# Mutating an antibody against a Nocardia DUF6968 protein

The target is a DUF6968 family protein from Nocardia, or possibly one domain of it: MNAREFGPPLGTRTVATASGSVDVTIGRPRQDSARPRIYLCPYRIGDRADAYAEGIDQVHALMSAIHSVSAILKIPRDWPGN

The starting binder is an antibody Fv: VH: EVKLEESGGGLVQAGGSMKLSCVASGFTFSDFYFNWVRQSPEKGLEWVAEILRKRLGYATHYAESVKGRFSISRDDSRSTVYLQMNNLRAEDTGIYYCTREIPETVRGMDYWGQGTSVTVSS VL: DIVLTQSPASLAVSPGQRATISCRPSESVKVEKNNFLNWFQQKPGQPPKLLIYAASELQSGVPARFTGSGSGTDFSLNIHPMEEDDIAMYFCQQDVQYPLTFGGGTKLEIK

Predicted complex (target, then binder):
Amino acid sequence: MNAREFGPPLGTRTVATASGSVDVTIGRPRQDSARPRIYLCPYRIGDRADAYAEGIDQVHALMSAIHSVSAILKIPRDWPGN
Amino acid sequence: EVKLEESGGGLVQAGGSMKLSCVASGFTFSDFYFNWVRQSPEKGLEWVAEILRKRLGYATHYAESVKGRFSISRDDSRSTVYLQMNNLRAEDTGIYYCTREIPETVRGMDYWGQGTSVTVSS
Amino acid sequence: DIVLTQSPASLAVSPGQRATISCRPSESVKVEKNNFLNWFQQKPGQPPKLLIYAASELQSGVPARFTGSGSGTDFSLNIHPMEEDDIAMYFCQQDVQYPLTFGGGTKLEIK
């Protein structure tokens, strides 16, 4: 099994949470080579395994990644605006 | 054992409405995408609609021939896919199949139901 | 829309011989290394059944006498040796882009 490659990051931010600070990296949204009608946006939260949000286009996948980070870290829904 | 069971077909007058159901079992319903595909002697196999999973916002896509008239939906708690068909036309006549689509792989539509027959009378 | 042109429309093959069915998409169905071209078998009174996915990958439970090949815009399904159980309609299908489309089908019979 070949893990999906994270690729070059789009950006990184240190996020303050109730349990301390954590680095969040958002990767570049891209077409899924296994399902080309679907887009993936990689994201990494601290030392957790790389994760991939899905979307119907690049923008949707990016927003899905941002929403996933917000949900996992239990921070405001309007993140990354804070 | 994967099962997809369509129901709700039958005879309907042109201009009428009909709702098809597809009840699934034997797999984790919420992980999959679903499609409706219809078959007629005149047009063969014709893709109708797709509904994606929850983390894709349950996004839907439609064949141009049914846009604005048909609506695909799903209820993950009941493991059921629906196709609401409005303003039906003779050209909508056919056997309607429910299919599951495997995400994250190249495999696609790996299982189909037995189909439900829809006849639209003029 | 990607139109899939199948040929022949009908084919009769003697048992033990080779059947070859062609599918030609109007546009390439290849993205990176993957060809998004599938083959389905449909016996009378039954739904389509997946045989081959990604042009050449055999679906679980499908006999090895079925072989898919090709790339881009030119694909073939080969059945060798032909058996009576293989009497069916065969359809190619692309799932690279919306709308998803099917070929017109090939009726395969015993000669």

Numbering is sequential along each chain. H: and L: mark the antibody's heavy and light chains, and unprefixed residues belong to the target. The complexes and their effects on binding are all computed, not measured.

The site centers on the loop from Q31 to I38, with E54 and G55 on a strand and I56 and H60 nearby. Initially, R37 forms salt bridges with H:E50 and H:E101, and R35 with H:E101 and L:D95. CDR-L1 meets S33, A34 and P36, while CDR-H2 covers E54 and G55.

Candidate 1 combines H:L56D and L:Y98M. The leucine, in CDR-H2, packs against E54 and G55, and the tyrosine, in CDR-L3, lies against R37 and hydrogen-bonds to it. The result is a much poorer predicted binder, with no reliable pose. Aspartate may repel E54, and methionine lacks tyrosine's ring and hydroxyl.

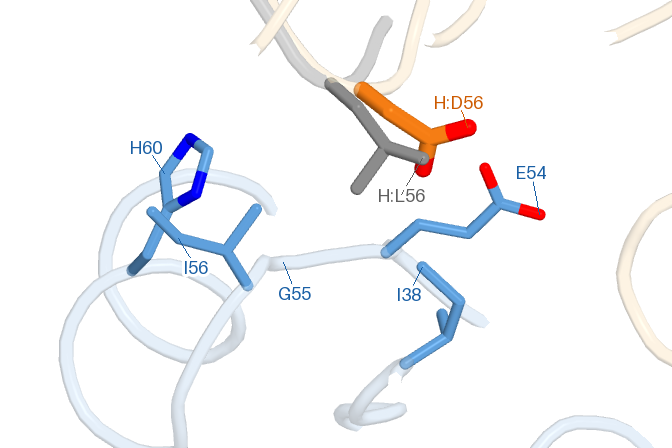
H:L56D overlaid on the earlier pose near E54 and G55, with the old side chain gray, the new one orange and target residues blue. Only one of the repeated predictions is pictured each time, with dashes for its possible hydrogen bonds; the text follows the consensus of the predictions, so the two can differ.

Candidate 2 pairs H:P103V, in CDR-H3, where proline grazes R35, with L:Y98D, replacing the tyrosine on R37. It is a poorer predicted binder, and its pose is uncertain. An opposite charge may be no substitute for a ring against arginine, though the valine could also be responsible.

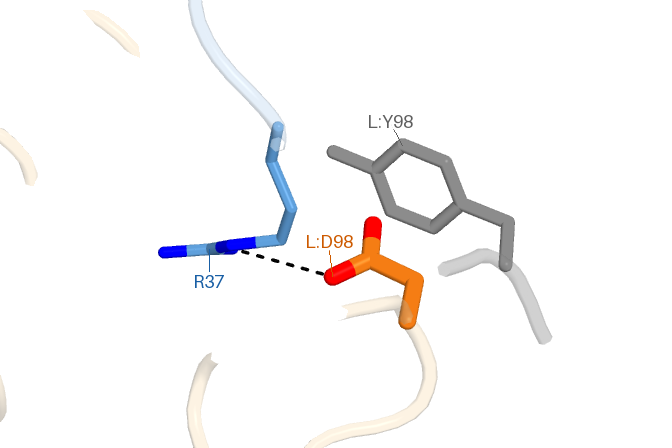
L:Y98D beside R37.

Candidate 3 carries H:G108A and L:V96I. The glycine hardly reaches R35, and the valine brushes P36 and R37. This is a much poorer predicted binder, lacking a dependable pose. Each mutation adds just one carbon, so space may be tight at either position.

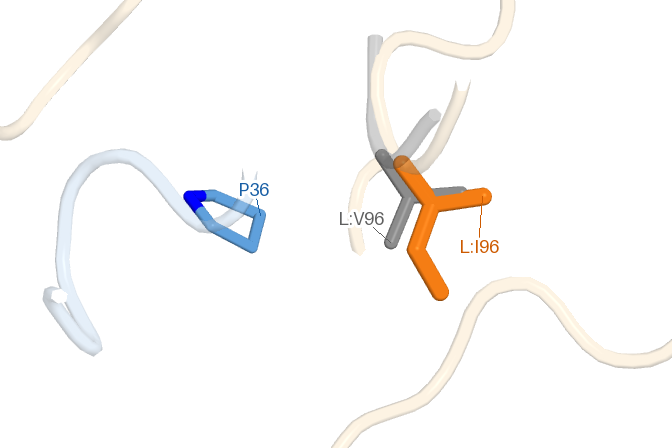
L:V96I overlaid on the earlier pose near P36.

Candidate 4 makes H:L56N, over E54 and G55, and L:V31T, where the CDR-L1 valine rests on P36. A much poorer predicted binder results, with no clear placement. Both mutations make a nonpolar contact polar, which plausibly weakens packing.

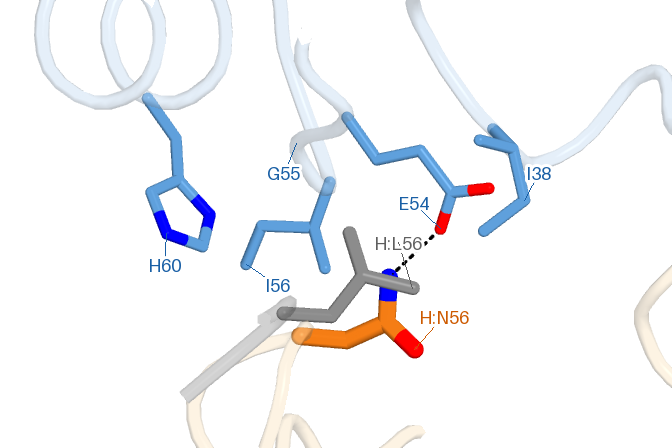
H:L56N near E54, G55 and I56.

Candidate 5 tries H:L56A and H:T105A. The leucine covers E54 and G55, while the threonine has a backbone-mediated hydrogen bond with R35. It is a comparable predicted binder and is not kept. H:A56 still touches E54 and adds a backbone-mediated bond with H60, and the R35 bond survives. New contacts from H:Y33 to E54 and H:L52 to I38 may offset the hydrogen bonds lost by L:N34 and L:Y98.

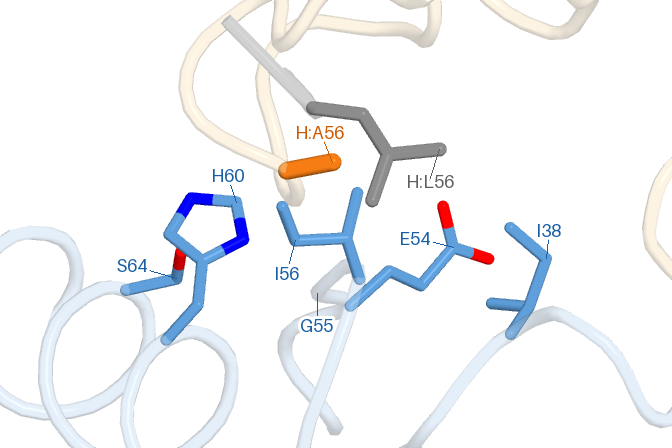
H:L56A near E54, G55 and H60.

Candidate 6 joins L:Q97T, where glutamine skims R37, to L:Y98F, where tyrosine both packs and hydrogen-bonds with it. The pair gives a poorer predicted binder whose pose is unresolved. The missing hydroxyl might matter, but candidate 5 loses that bond without a net cost, so the cause is unclear.

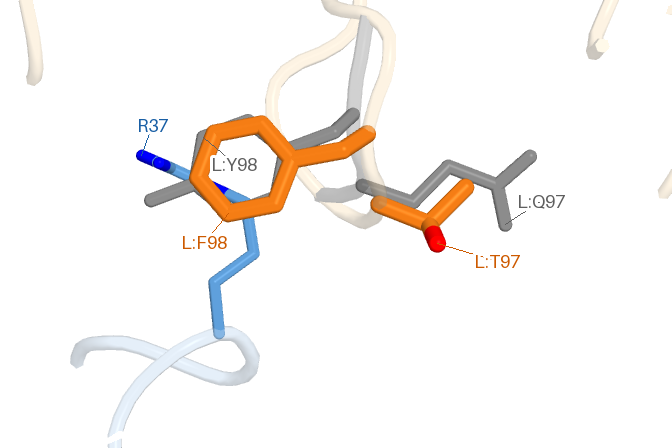
L:Y98F and L:Q97T beside R37.

Candidate 7 introduces H:A59M and L:V96W at residues that lightly touch I56 and the P36–R37 pair, respectively. It is a far poorer predicted binder, without a trustworthy pose. Both replacements are much larger, so crowding is a reasonable guess.

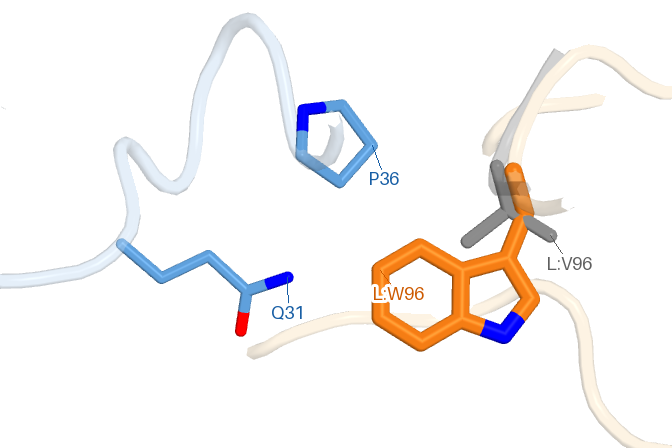
L:V96W near Q31 and P36.

Candidate 8 has H:Y33F, where the CDR-H1 tyrosine packs on I38, and H:L56I, over E54 and G55. As a predicted binder it is about level with the start, which remains the best design so far. Both new residues keep the old contacts, suggesting that nonpolar surface suffices here.

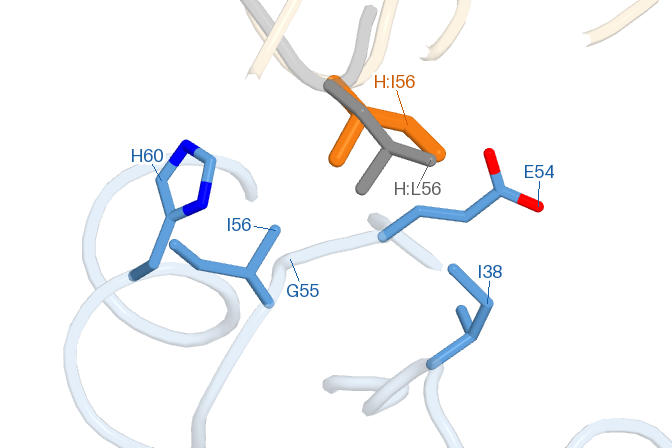
H:L56I near E54 and G55.

Candidate 9 places tyrosines at the marginal contacts with R35 and P36–R37, through H:G108Y and L:V96Y. The outcome is a much poorer predicted binder with no settled pose. Three enlargements of L:V96 now point to limited room, although each comes with a second mutation.

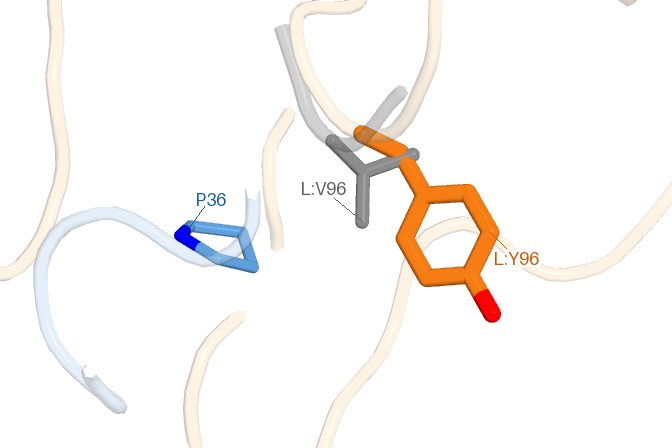
L:V96Y overlaid on the earlier pose near P36.

Candidate 10 combines H:Y33F, on I38, with H:V106A, where the CDR-H3 valine packs against A34. It is a better predicted binder and becomes the best design so far. H:F33 holds I38, while H:A106 only grazes A34. H:P103 gains a backbone-mediated bond with R35 and L:V31 meets S33, though H:R55 stops packing on E54. Since H:Y33F brings no net gain in candidate 8, alanine may be helping the loop settle.

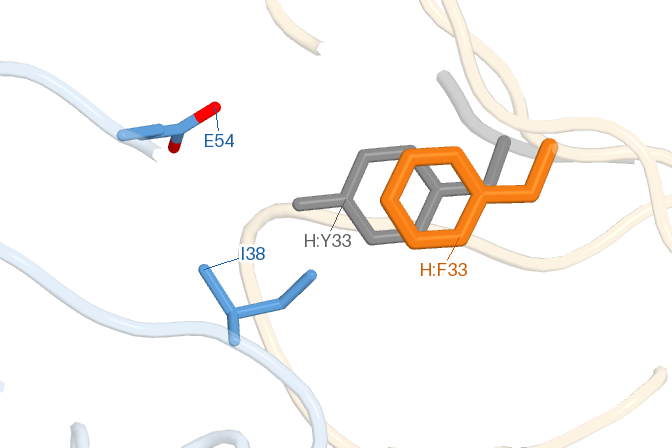
H:Y33F near I38 and E54.

Candidate 11 adds H:T105Q and L:V31F. At this stage the threonine scarcely touches R35, and the valine lies against S33. This makes a better predicted binder, and both mutations carry forward. L:F31 spans Q31, S33 and P36, whereas H:Q105 only brushes A34 and R35. H:A106 gains a backbone-to-backbone bond with A34, and H:R55 packs on E54 again. The ring's wider coverage is a plausible, though unisolated, cause.

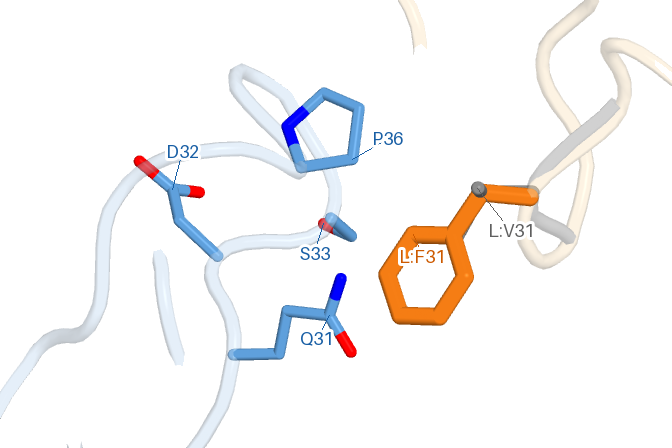
L:V31F near Q31, S33 and P36.

Candidate 12 tests H:L56H and H:P103Q. The leucine now touches I38, E54 and G55, and the proline has its backbone-mediated bond with R35. It is a much poorer predicted binder. That bond persists and histidine hydrogen-bonds to E54, but the G55 contact and H:R53's salt bridge with E54 disappear. The polar ring may disturb its neighbors.

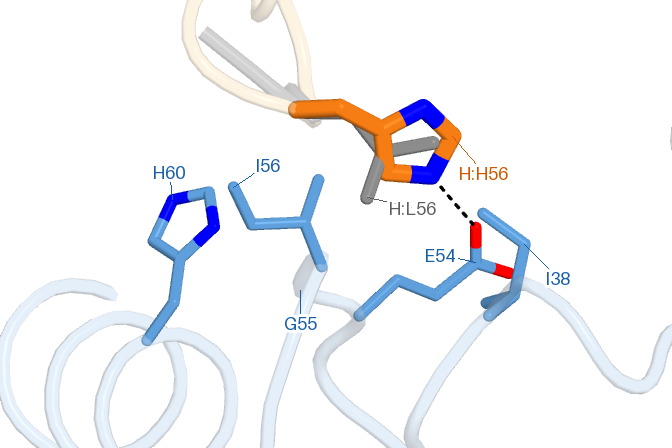
H:L56H near I38, E54 and G55.

Candidate 13 makes H:L56G and L:L100W, replacing leucines that pack on the I38–E54–G55 patch and on R37, respectively. The design is a far poorer predicted binder and cannot be placed confidently. Glycine may leave a gap or loosen CDR-H2, while tryptophan may crowd R37.

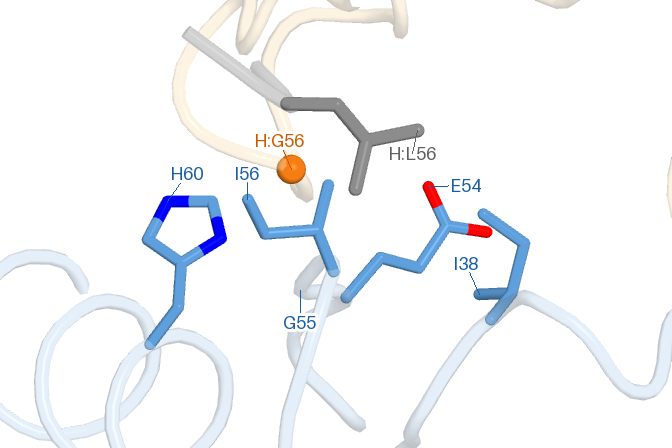
H:L56G near I38, E54 and G55.

Candidate 14 changes two residues packed against R37, with L:Y98R and L:L100P. The tyrosine also supplies a hydrogen bond. A poorer predicted binder emerges. L:R98 still packs but puts positive charge beside R37, and proline hardly reaches it. Repulsion and thinner packing could explain why L:D95 and H:A106 also lose their hydrogen bonds.

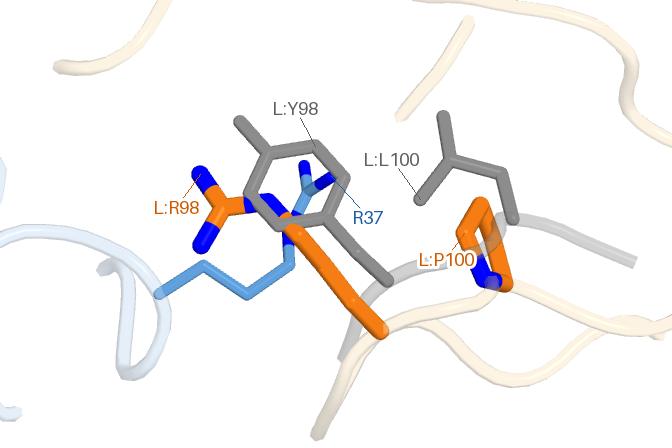
L:Y98R and L:L100P beside R37.

Candidate 15 replaces two phenylalanines, with H:F33D on I38 and L:F31W on Q31, S33 and P36. It is a much poorer predicted binder. Tryptophan keeps those contacts and adds a bond to the D32 backbone, but aspartate makes no stable contact, and H:R55 loses its salt bridge with E54. Uncovering hydrophobic I38 seems the likelier problem.

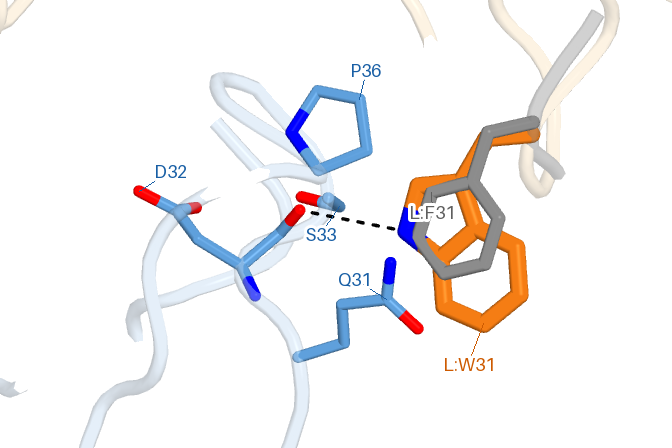
L:F31W near Q31, D32, S33 and P36.

Candidate 16 brings H:R53Y and H:P103A. The arginine forms a salt bridge with E54 but sits close to positive R35, and the proline has the backbone-mediated R35 bond. This is a better predicted binder, and both mutations are kept. H:Y53 packs on E54 and hydrogen-bonds to it, H:A103 preserves the R35 bond, and H:R55 packs less against E54. Tyrosine plausibly relieves repulsion while still engaging the glutamate, though alanine may contribute.

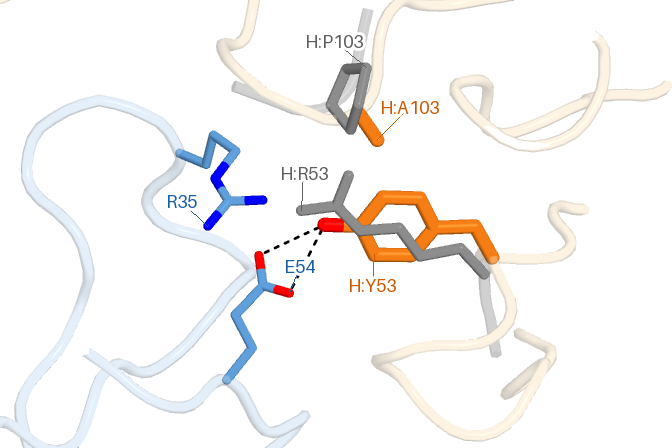
H:R53Y and H:P103A near R35 and E54.

Candidate 17 pairs H:L56F, on I38, E54 and G55, with H:A106V, where alanine's backbone bonds to that of A34. It is a far poorer predicted binder. Phenylalanine keeps I38 but trades E54 and G55 for R4, L40 and Y52. Valine packs on A34 without the backbone bond, and L:Y98 loses its bond to R37. The added bulk appears to shift the fit.

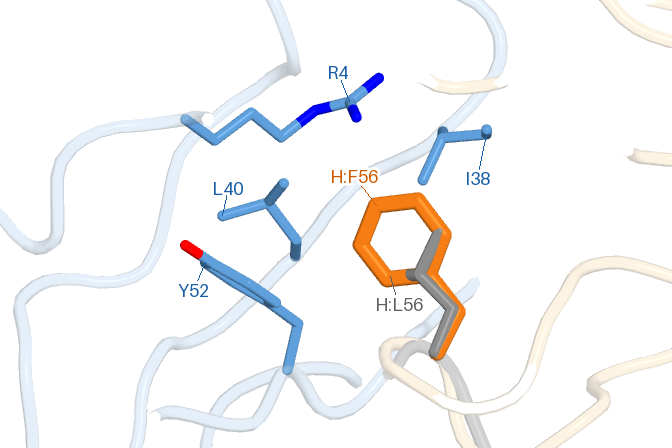
H:L56F near R4, I38, L40 and Y52, with the earlier binder overlaid on the new pose.

Candidate 18 makes H:Q105T and H:A106P. The glutamine brushes M1, A34 and R35, and the alanine has its backbone bond with A34. It is an about equally good predicted binder and is not adopted. Threonine makes no lasting contact, and H:E104 approaches the like-charged E54. Proline packs on A34, perhaps compensating for the lost bond.

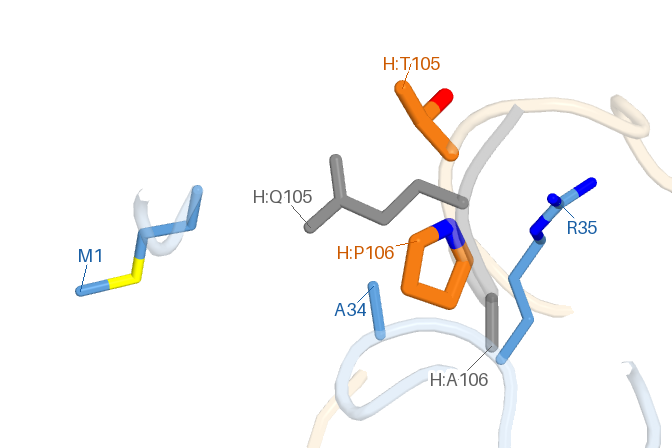
H:A106P and H:Q105T near M1, A34 and R35.

The best design overall is candidate 16, a much better predicted binder than the start, with a confidently modelled interface. It carries H:Y33F, H:R53Y, H:P103A, H:T105Q, H:V106A and L:V31F.

Its sequence is: VH: EVKLEESGGGLVQAGGSMKLSCVASGFTFSDFFFNWVRQSPEKGLEWVAEILYKRLGYATHYAESVKGRFSISRDDSRSTVYLQMNNLRAEDTGIYYCTREIAEQARGMDYWGQGTSVTVSS VL: DIVLTQSPASLAVSPGQRATISCRPSESVKFEKNNFLNWFQQKPGQPPKLLIYAASELQSGVPARFTGSGSGTDFSLNIHPMEEDDIAMYFCQQDVQYPLTFGGGTKLEIK

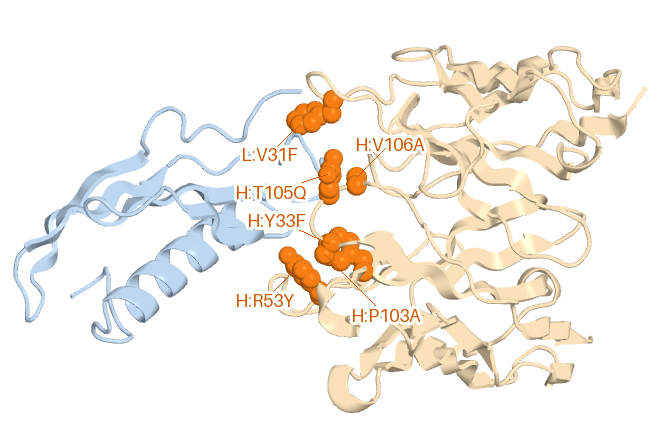
The final complex, with the target pale blue, the binder pale orange and side chains that differ from the start shown as orange spheres.

Because mutations come in pairs, the preferences of single positions remain inferences. Around R37, the predictions favor keeping the acidic H:E50 and H:E101, with L:Y98 and L:L100 for packing and L:D95 for a backbone-mediated bond. Along Q31 to P36, they favor aromatic cover from L:F31 and L:F36, and compact residues at H:103 and H:106, where hydrogen bonds involve the backbone. I38 suits an aromatic ring at H:33. E54 suits a neutral hydrogen-bond donor at H:53, a positive charge at H:55 and an aliphatic neighbor at H:56, where leucine, isoleucine and alanine all appear tolerated.

The predictions argue against polar residues, aromatics or glycine at H:56, aspartate at H:33, and replacing L:Y98. They also discourage added bulk at L:96 or H:108, and extra positive charge beside R35 or R37.